# Tuning a nanobody against the RUN domain of DENN domain-containing protein 5A

A single helical histidine stood out on the target, the RUN domain of rat DENN domain-containing protein 5A: two of the starting nanobody's binding loops, CDR2 and CDR3, met around it.

Target sequence: TLLLCGECGLVSALEQAFQHGFKSPRLFKNVFIWDFLEKAQTYYETLEQNDVVPEENWHTRARNFCRFVTAVNNTPRNIGKDGKFQMLVCLGARDHLLHHWIALLADCPITAHMYEDVALIKDHTLVNSLIRVLQTLQEFNITLDTS

Starting nanobody: EVQLLESGGGEVQPGGSLRLSCAASGFTLSYFRMSWYRQAPGKQREWVSYINPAETISYAESVKGRFTISRDNAKNTLYLQMSSLRAEDTAVYYCAKLPGYTDPGDVNNPDIVWGQGTLVTVKP

A model of the two together, with the target as the first chain:
């Protein structure tokens, strides 16, 4: 029940943060945040295949992000792209990974293409603040993982 | 082997300009958060500017409007164009490769890769 935290303020807040400045071309009205996340996954998988940048911590975090996106896509439930985003957020909150994933996405070149320059995800100060808030939530409240 | 080699430092009069270069080898510069730092004699190393793979750029308040960070991916080189230089800009300037998304102000992070530095002196 809590994996799809529809009443959880965290999911709603992150949806708003990722929607801020998100490009939605008029000709492609069905572009979702999940589409952005899949493109980011493809980018990081491509770097992995080419052995471009093996830093231990970066490597592990990028691989982790990609594995979770794949796991959500392989869910047998038909929950739609918004449901997939919500599930990813809940899983990341459960495992204390959201701040790592936010950092990866802020650095991802896909973000430059899919977000307007004023977007939150392109604002270093706001991204740092978001990361600190997410880290504090880990210390303060772990109940997001409870059923 | 990861290496960063700074150049372009020197003496300049107040109001002058310098362009610092940082040649990277052993890694592709555009895949990482890159930054400039500086350290004046007797002071702690302080963050100056950074650029990330998404080309998000940020500056310390003390240099906004005067310094410009950029990179040339074909040359695997990071730049800092400094203008309107002041006496307080006198410092050794360091190029740095930053680990994941961390506070650039945490200069003691052991995963930061530092260059050797290049001295900029702004004459009184």
């Amino acid at each position: 029940t809590l994996l799809l935290c529809g009443e959880c303020g965290l999911v709603s807040a992150l949806e708003q943060a990722f929607q801020h400045g998100f490009k939605s071309p008029r000709l492609f009205k069905n572009v979702f945040i999940w589409d952005f996340l899949e493109k980011a996954q493809t980018y990081y998988e491509t770097l992995e295949q080419n052995d471009v940048v093996p830093e231990e911590n970066w490597h592990t975090r990028a691989r982790n992000f990609c594995r979770f996106v794949t796991a959500v896509n392989n869910t047998p439930r038909n929950i739609g792209k918004d449901g997939k985003f919500q599930m990813l957020v809940c899983l990341g909150a459960r495992d204390h990974l959201l701040h790592h994933w936010i950092a990866l996405l802020a650095d991802c070149p896909i973000t430059a293409h899919m977000y307007e320059d004023v977007a939150l995800i392109k604002d270093h100060t706001l991204v740092n603040s978001l990361i600190r808030v997410l880290q504090t939530l880990q210390e303060f409240n772990i109940t997001l993982d409870t059923s | 082997e990861v290496q960063l080699l700074e150049s372009g430092g020197g003496e300049v009069q107040p109001g002058g300009s310098l362009r610092l270069s940082c040649a990277a080898s052993g890694f592709t510069l555009s895949y990482f958060r890159m930054s400039w730092y500086r350290q004046a004699p007797g002071k702690q190393r302080e963050w100056v500017s950074y650029i990330n793979p998404a080309e998000t750029i940020s500056y310390a308040e003390s240099v906004k409007g005067r310094f410009t960070i950029s990179r040339d991916n074909a040359k695997n080189t990071l730049y800092l164009q400094m203008s309107s230089l002041r006496a307080e800009d006198t410092a050794v300037y360091y190029c740095a490769k930053l680990p994941g998304y961390t506070d650039p102000g945490d200069v003691n992070n052991p995963d930061i890769v530092w260059g050797q530095g290049t001295l900029v002196t702004v004459k009184p």

Numbering runs sequentially along each chain, without an antibody scheme. That histidine was target His124. CDR2 also reached target Asp107, CDR3 lay against target Asn128 and Ile131, and CDR1 covered a hydrophobic patch around target Leu47 and Val52. All structures and effects of sequence changes were computed predictions, not measurements.

## Round 1: Asn52→His

In the binder's CDR2, Asn52 hydrogen-bonded to target Asp107 and the backbone of target Ala106. Histidine greatly reduced predicted binding, so the starting design remained the baseline. No reliable pose emerged, perhaps because the bulkier ring could not reproduce the amide's two hydrogen bonds.

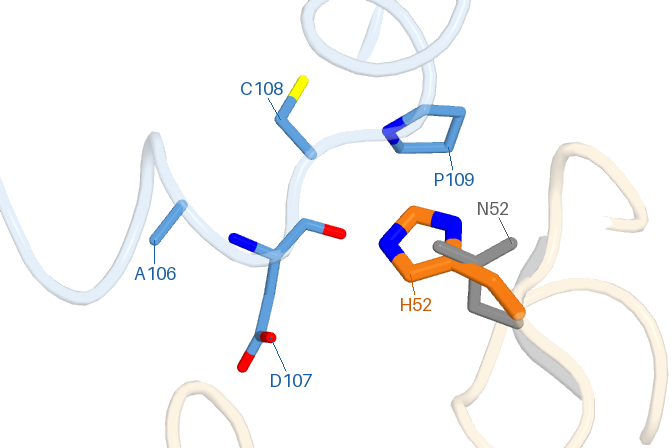
Asn52→His near target Ala106 and Asp107, with the old binder laid onto the new pose (old side chain gray, new orange, target residues blue). Here and below, any dashes link polar atoms that lie close in one sampled model; the text counts only contacts that most of the models share.

## Round 2: Tyr31→Val + Phe32→Ala + Tyr101→Met + Gly105→Glu

In CDR1, Tyr31 touched target Leu47 and Val52, and Phe32 touched target Val53. In CDR3, Tyr101 contacted target Ala103, Val127, Asn128 and Ile131 and hydrogen-bonded to target His124, while Gly105 had no consistent partner. The modelled interaction got stronger, and this became the baseline.

Val31 added target Pro54, Met101 lay against target His99 and His100, and Ala32 and Glu105 made no lasting contact. Binder Trp47 and Ser58 gained interactions with target His124. Shedding aromatic bulk may have let the loops settle, but no single replacement could be credited.

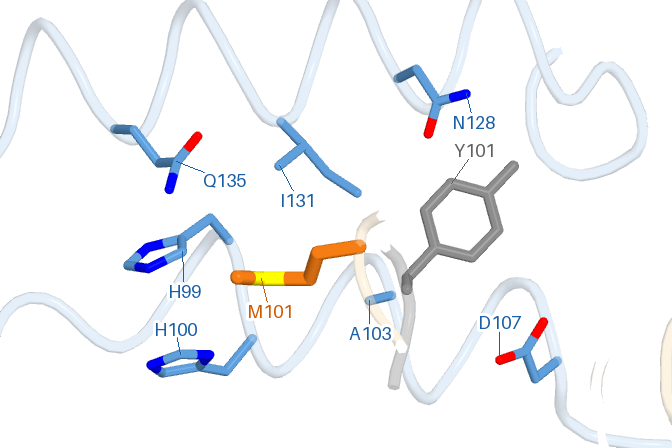
Tyr101→Met among target His99, His100, Ala103 and Ile131.

## Round 3: Pro104→Asn

CDR3's Pro104 rested against target His124. Predicted binding was essentially unchanged, and proline stayed. Asparagine only grazed the histidine, but a new salt bridge between binder Arg33 and target Glu55 may have compensated.

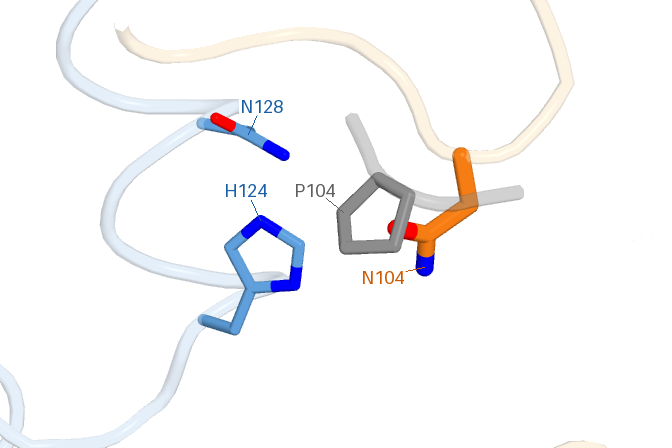
Pro104→Asn beside target His124 and Asn128.

## Round 4: Pro53→Lys

CDR2's Pro53 sat against target Asp107. Lysine was predicted to diminish binding sharply and was discarded. The nanobody could not be placed with confidence. Despite lysine's complementary charge, the loop probably depended on proline's compact, rigid ring.

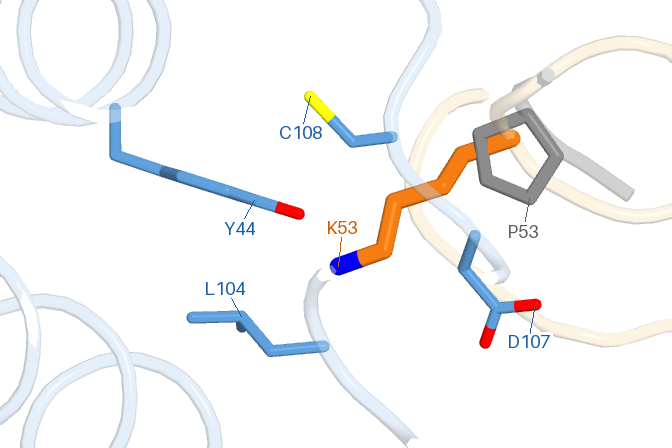
Pro53→Lys with target Tyr44, Leu104, Asp107 and Cys108.

## Round 5: Val31→Ile

Binder Val31 nestled among target Leu47, Val52 and Pro54. With isoleucine the modelled interaction got weaker, so valine stayed. Ile31 kept those partners and added target Val53, but binder Trp47 and Ser58 lost interactions with target His124. The extra carbon may have shifted the whole nanobody.

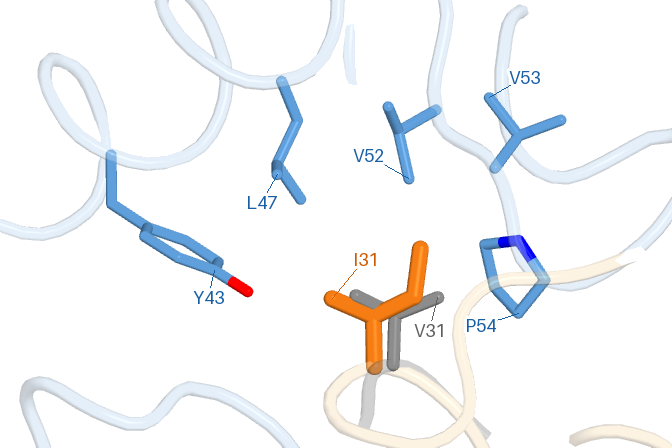
Val31→Ile with target Leu47, Val52, Val53 and Pro54.

## Round 6: Met101→Tyr

Binder Met101 touched target His99 and His100. Restoring tyrosine left predicted binding about the same, and methionine was retained. The ring reached target His100, Ala103 and Ile131, while binder Val31 lost target Leu47 and Val52, suggesting that gains and losses cancelled.

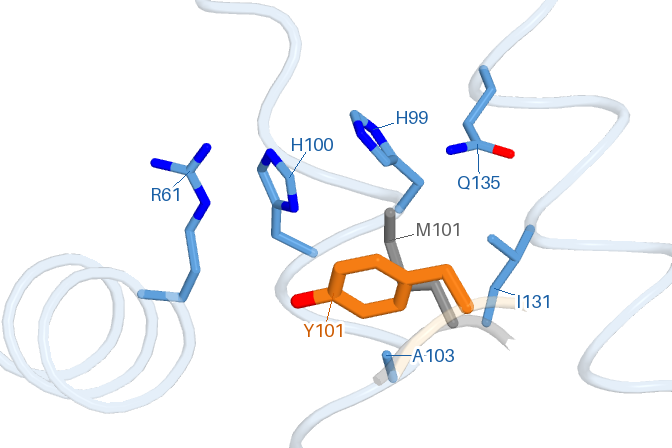
Met101→Tyr among target His99, His100, Ala103 and Ile131.

## Round 7: Thr102→Ser

The backbone of CDR3's Thr102 hydrogen-bonded to target Asn128. Serine improved predicted binding and joined the baseline. It only brushed that asparagine, which now hydrogen-bonded to binder Asp103. Removing threonine's branching methyl group may have allowed a more comfortable loop conformation.

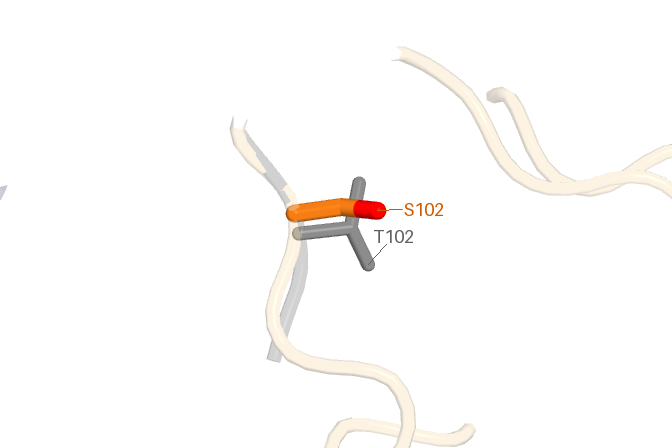
Thr102→Ser, with no target residue near enough to draw.

## Round 8: Val31→Tyr + Thr56→Trp + Gly100→His + Met101→Tyr

Binder Val31 occupied the hydrophobic patch, and CDR2's Thr56 touched target Lys122. In CDR3, the Gly100 backbone hydrogen-bonded to target Glu55, and Met101 contacted target His99, His100 and Ala103. Predicted binding fell steeply, leaving the baseline in place. There was no dependable pose. Every replacement added bulk, so crowding was plausible, though none could be singled out.

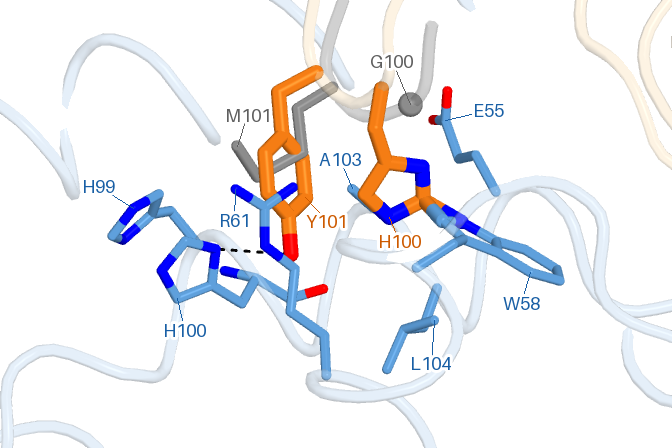
Met101→Tyr and Gly100→His with target Glu55, Trp58, Arg61 and His100.

## Round 9: Ile112→Asn

Ile112, late in CDR3, had no stable contact with the target. Asparagine was predicted to boost binding and was carried forward. It found no partner either, so the contacts did not explain the gain.

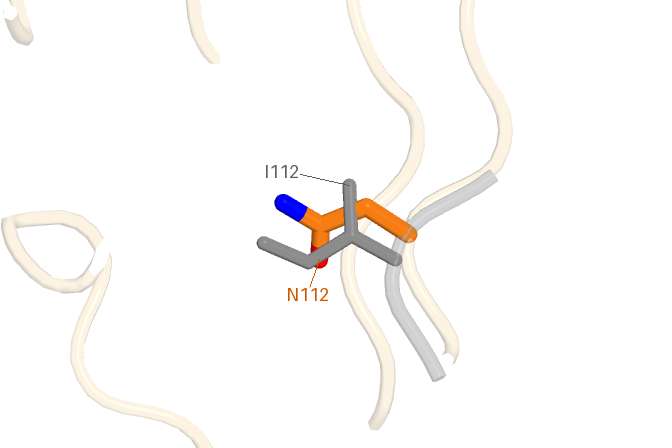
Ile112→Asn, with no target residue within drawing range.

## Round 10: Thr28→Tyr + Thr56→Lys + Leu98→Asn + Met101→Tyr

Binder Thr28 skimmed target Val52, and binder Thr56 touched target Lys122. In CDR3, Leu98 had no regular partner, while Met101 contacted target His99, His100, Ala103 and Ile131. The modelled interaction became much weaker, and the set was dropped. No trustworthy pose was found. Repulsion between the new lysine and target Lys122 was one possible cause, but it was not tested alone.

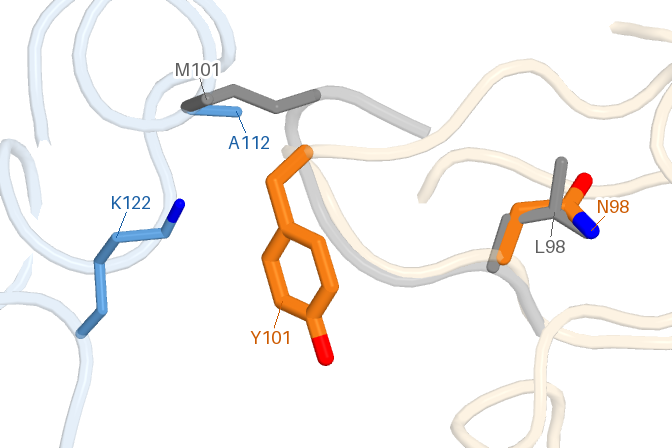
Met101→Tyr and Leu98→Asn with target Ala112 and Lys122, the old binder overlaid on the new pose.

## Round 11: Pro99→Lys

CDR3's Pro99 made glancing contact with target Glu55. Lysine made no appreciable difference to predicted binding and was not adopted. Its contact was just as marginal, and the opposite charges formed no salt bridge, which may be why nothing was gained.

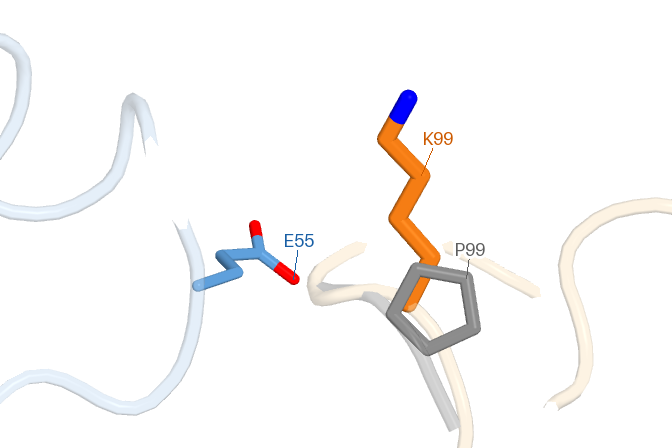
Pro99→Lys near target Glu55.

## Round 12: Asp103→Tyr

Binder Asp103 lay against target Asn128 and hydrogen-bonded to it. The modelled interaction held steady with tyrosine, so aspartate remained. The ring touched target His124 and Asn128, apparently trading a hydrogen bond for broader packing.

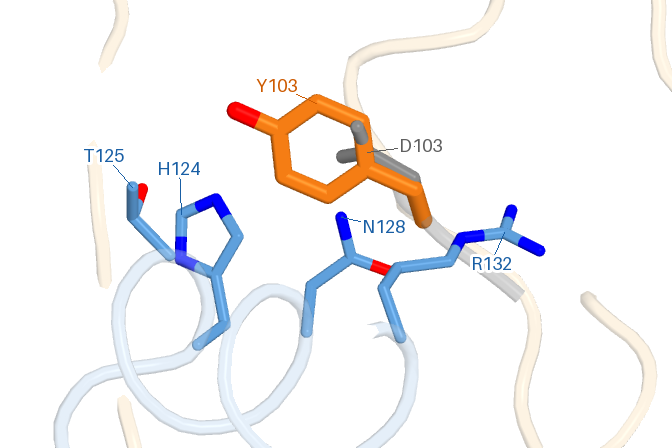
Asp103→Tyr with target His124, Thr125, Asn128 and Arg132.

## Round 13: Met101→Tyr

In a baseline now carrying Ser102 and Asn112, binder Met101 contacted target His99, His100, Ala103 and Ile131. Tyrosine greatly reduced predicted binding, and methionine stayed.

The ring hydrogen-bonded to target Arg61, but binder Glu105 lost its hydrogen bond to target His124, and binder Asp103 its packing against target Asn128. This replacement had been neutral in round 6, so the intervening changes may have left CDR3 less able to accommodate a rigid ring.

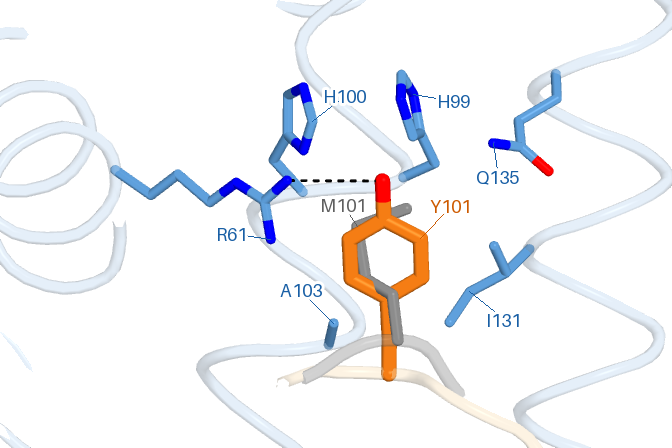
Met101→Tyr with target Arg61, His100, Ala103 and Ile131.

## Round 14: Lys97→Asp

At the base of CDR3, Lys97 hydrogen-bonded to the backbone of target Pro54. Reversing the charge made the modelled interaction far weaker, and lysine was kept. The pose became uncertain. Aspartate cannot donate that hydrogen bond, and it may also have been repelled by target Glu55.

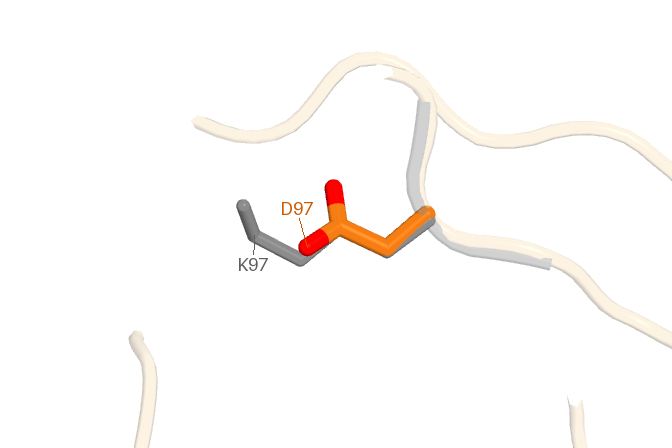
Lys97→Asp, with the old binder superimposed on the new pose.

## Round 15: Glu55→Gly

The binder's own Glu55, in CDR2, had no persistent target contact. Predicted binding was effectively unchanged, as was the baseline. Glycine made no contact either, and although neighbouring contacts shifted, this side chain seemed to contribute little.

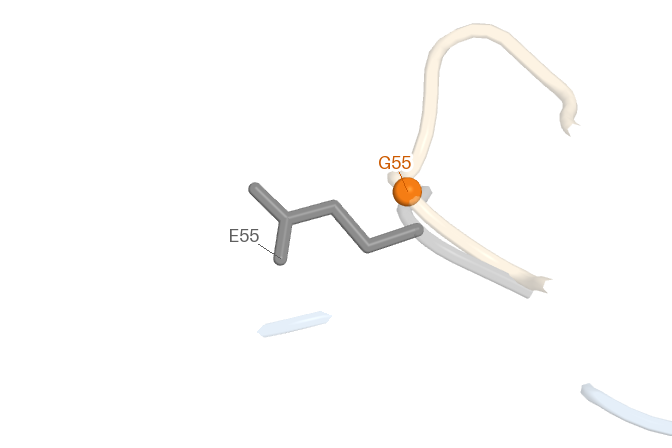
Binder Glu55→Gly, with no target residue close enough to show.

## Round 16: Ser58→Lys

CDR2's Ser58 hydrogen-bonded to target His124. Lysine was predicted to diminish binding greatly and was set aside. It leaned on the histidine without that bond, suggesting that a short hydroxyl suited this spot better than a long, positively charged chain.

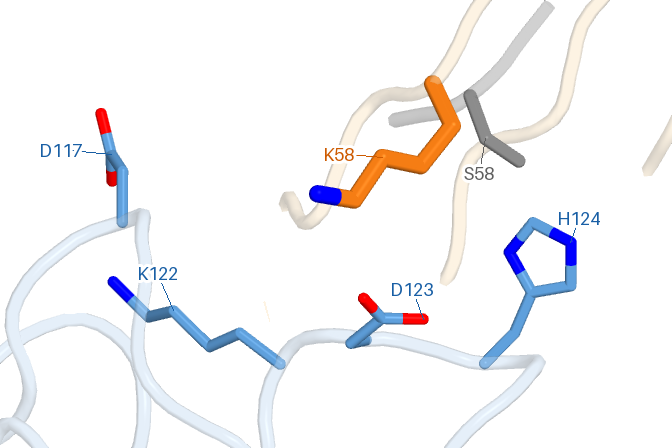
Ser58→Lys with target Asp117, Lys122, Asp123 and His124.

## Round 17: Glu105→Asp

By this stage, binder Glu105 hydrogen-bonded to target His124. Shortening it to aspartate reduced predicted binding, so glutamate stayed. Asp105 carried the same charge but held no contact, probably because it was one methylene too short.

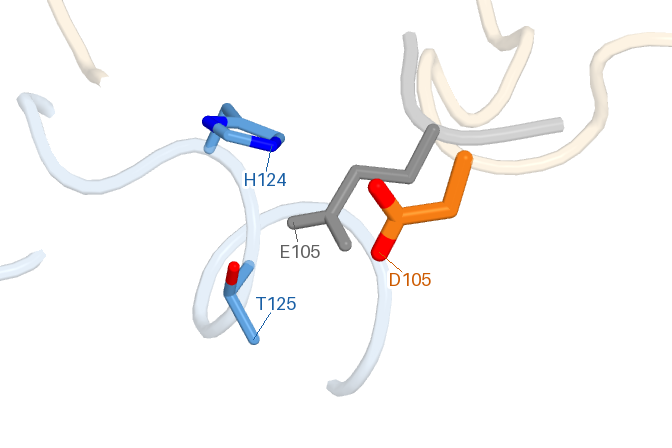
Glu105→Asp near target His124 and Thr125.

## Round 18: Ser102→Leu

Binder Ser102 lightly touched target Asn128. The modelled interaction got much weaker with leucine, which was not kept. Like threonine earlier, it made a backbone hydrogen bond to that asparagine, but binder Lys97 and Gly100 lost their hydrogen bonds to target Pro54 and Glu55. Both larger residues may have pushed CDR3 into less favorable shapes.

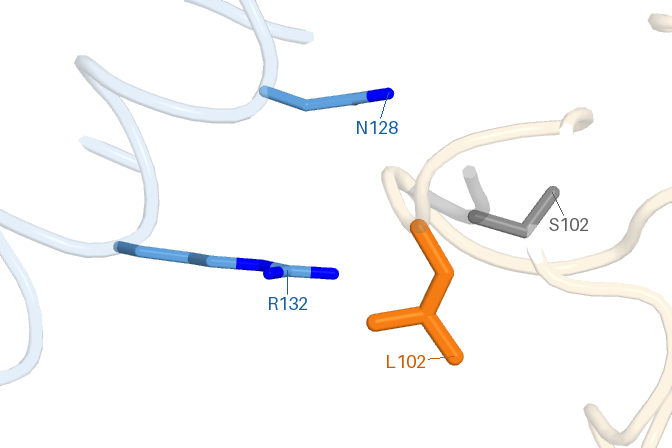
Ser102→Leu beside target Asn128 and Arg132.

## Round 19: Pro104→Ser

Binder Pro104 still rested on target His124. Predicted binding dropped sharply with serine, and proline was retained. Ser104 lost that contact, as did binder Trp47, and binder Thr56 left target Lys122. Asparagine had been tolerated in an earlier baseline, so either serine was too small or the loop had come to depend more on proline; the rounds could not separate these possibilities.

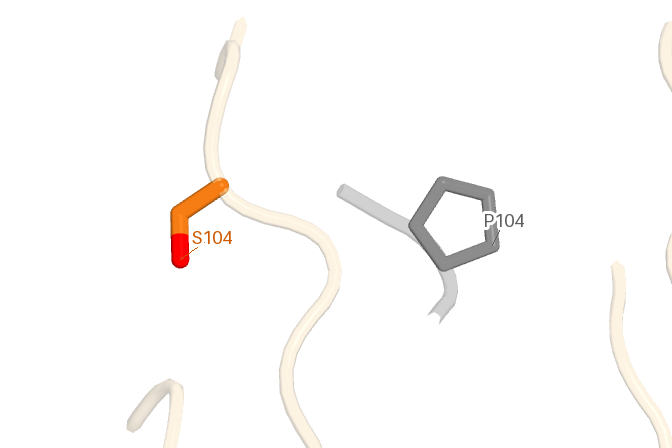
Pro104→Ser, with the old binder laid over the new pose.

## What this target wants from a binder

The best design came from round 9 and carried Tyr31→Val + Phe32→Ala + Tyr101→Met + Thr102→Ser + Gly105→Glu + Ile112→Asn. Its predicted binding was greatly improved over the start, with moderate confidence in the modelled interface.

Final nanobody: EVQLLESGGGEVQPGGSLRLSCAASGFTLSVARMSWYRQAPGKQREWVSYINPAETISYAESVKGRFTISRDNAKNTLYLQMSSLRAEDTAVYYCAKLPGMSDPEDVNNPDNVWGQGTLVTVKP

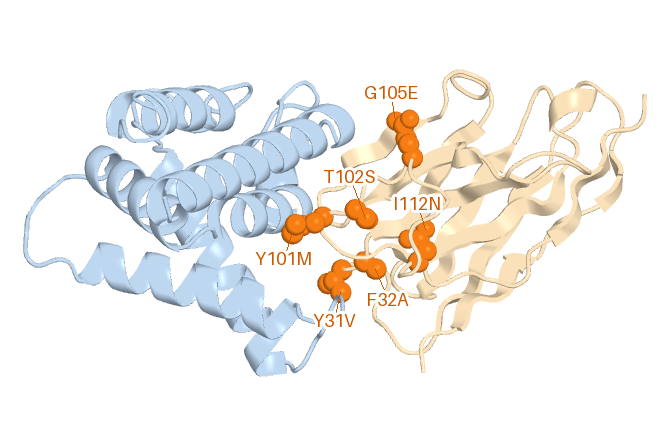
The final complex, with the target pale blue, the binder pale orange and side chains differing from the start as orange spheres.

The predictions favored precise fits around two target residues. Target Asp107 was held by binder Asn52, a compact hydrogen-bonding amide, by the rigid binder Pro53, and by a salt bridge from binder Arg33, which was never varied. Target His124 was surrounded by the binder's Trp47, Tyr50 and Pro104 rings, with hydrogen bonds from a short hydroxyl at binder position 58 and a full-length glutamate at 105.

Elsewhere on the binder, they favored a small hydrophobe at 31, a hydrogen-bond-donating lysine at 97, flexible methionine at 101, small serine at 102 and, for unexplained reasons, asparagine at 112. Positions 55, 99 and 103 each tolerated the one alternative tried.

They disfavored extra bulk at binder positions 31, 52, 101 and 102, lysine at 53 or 58, aspartate at 97 or 105, and serine at 104. A new local contact often came with losses elsewhere, and a replacement that was neutral in one baseline could be costly in another.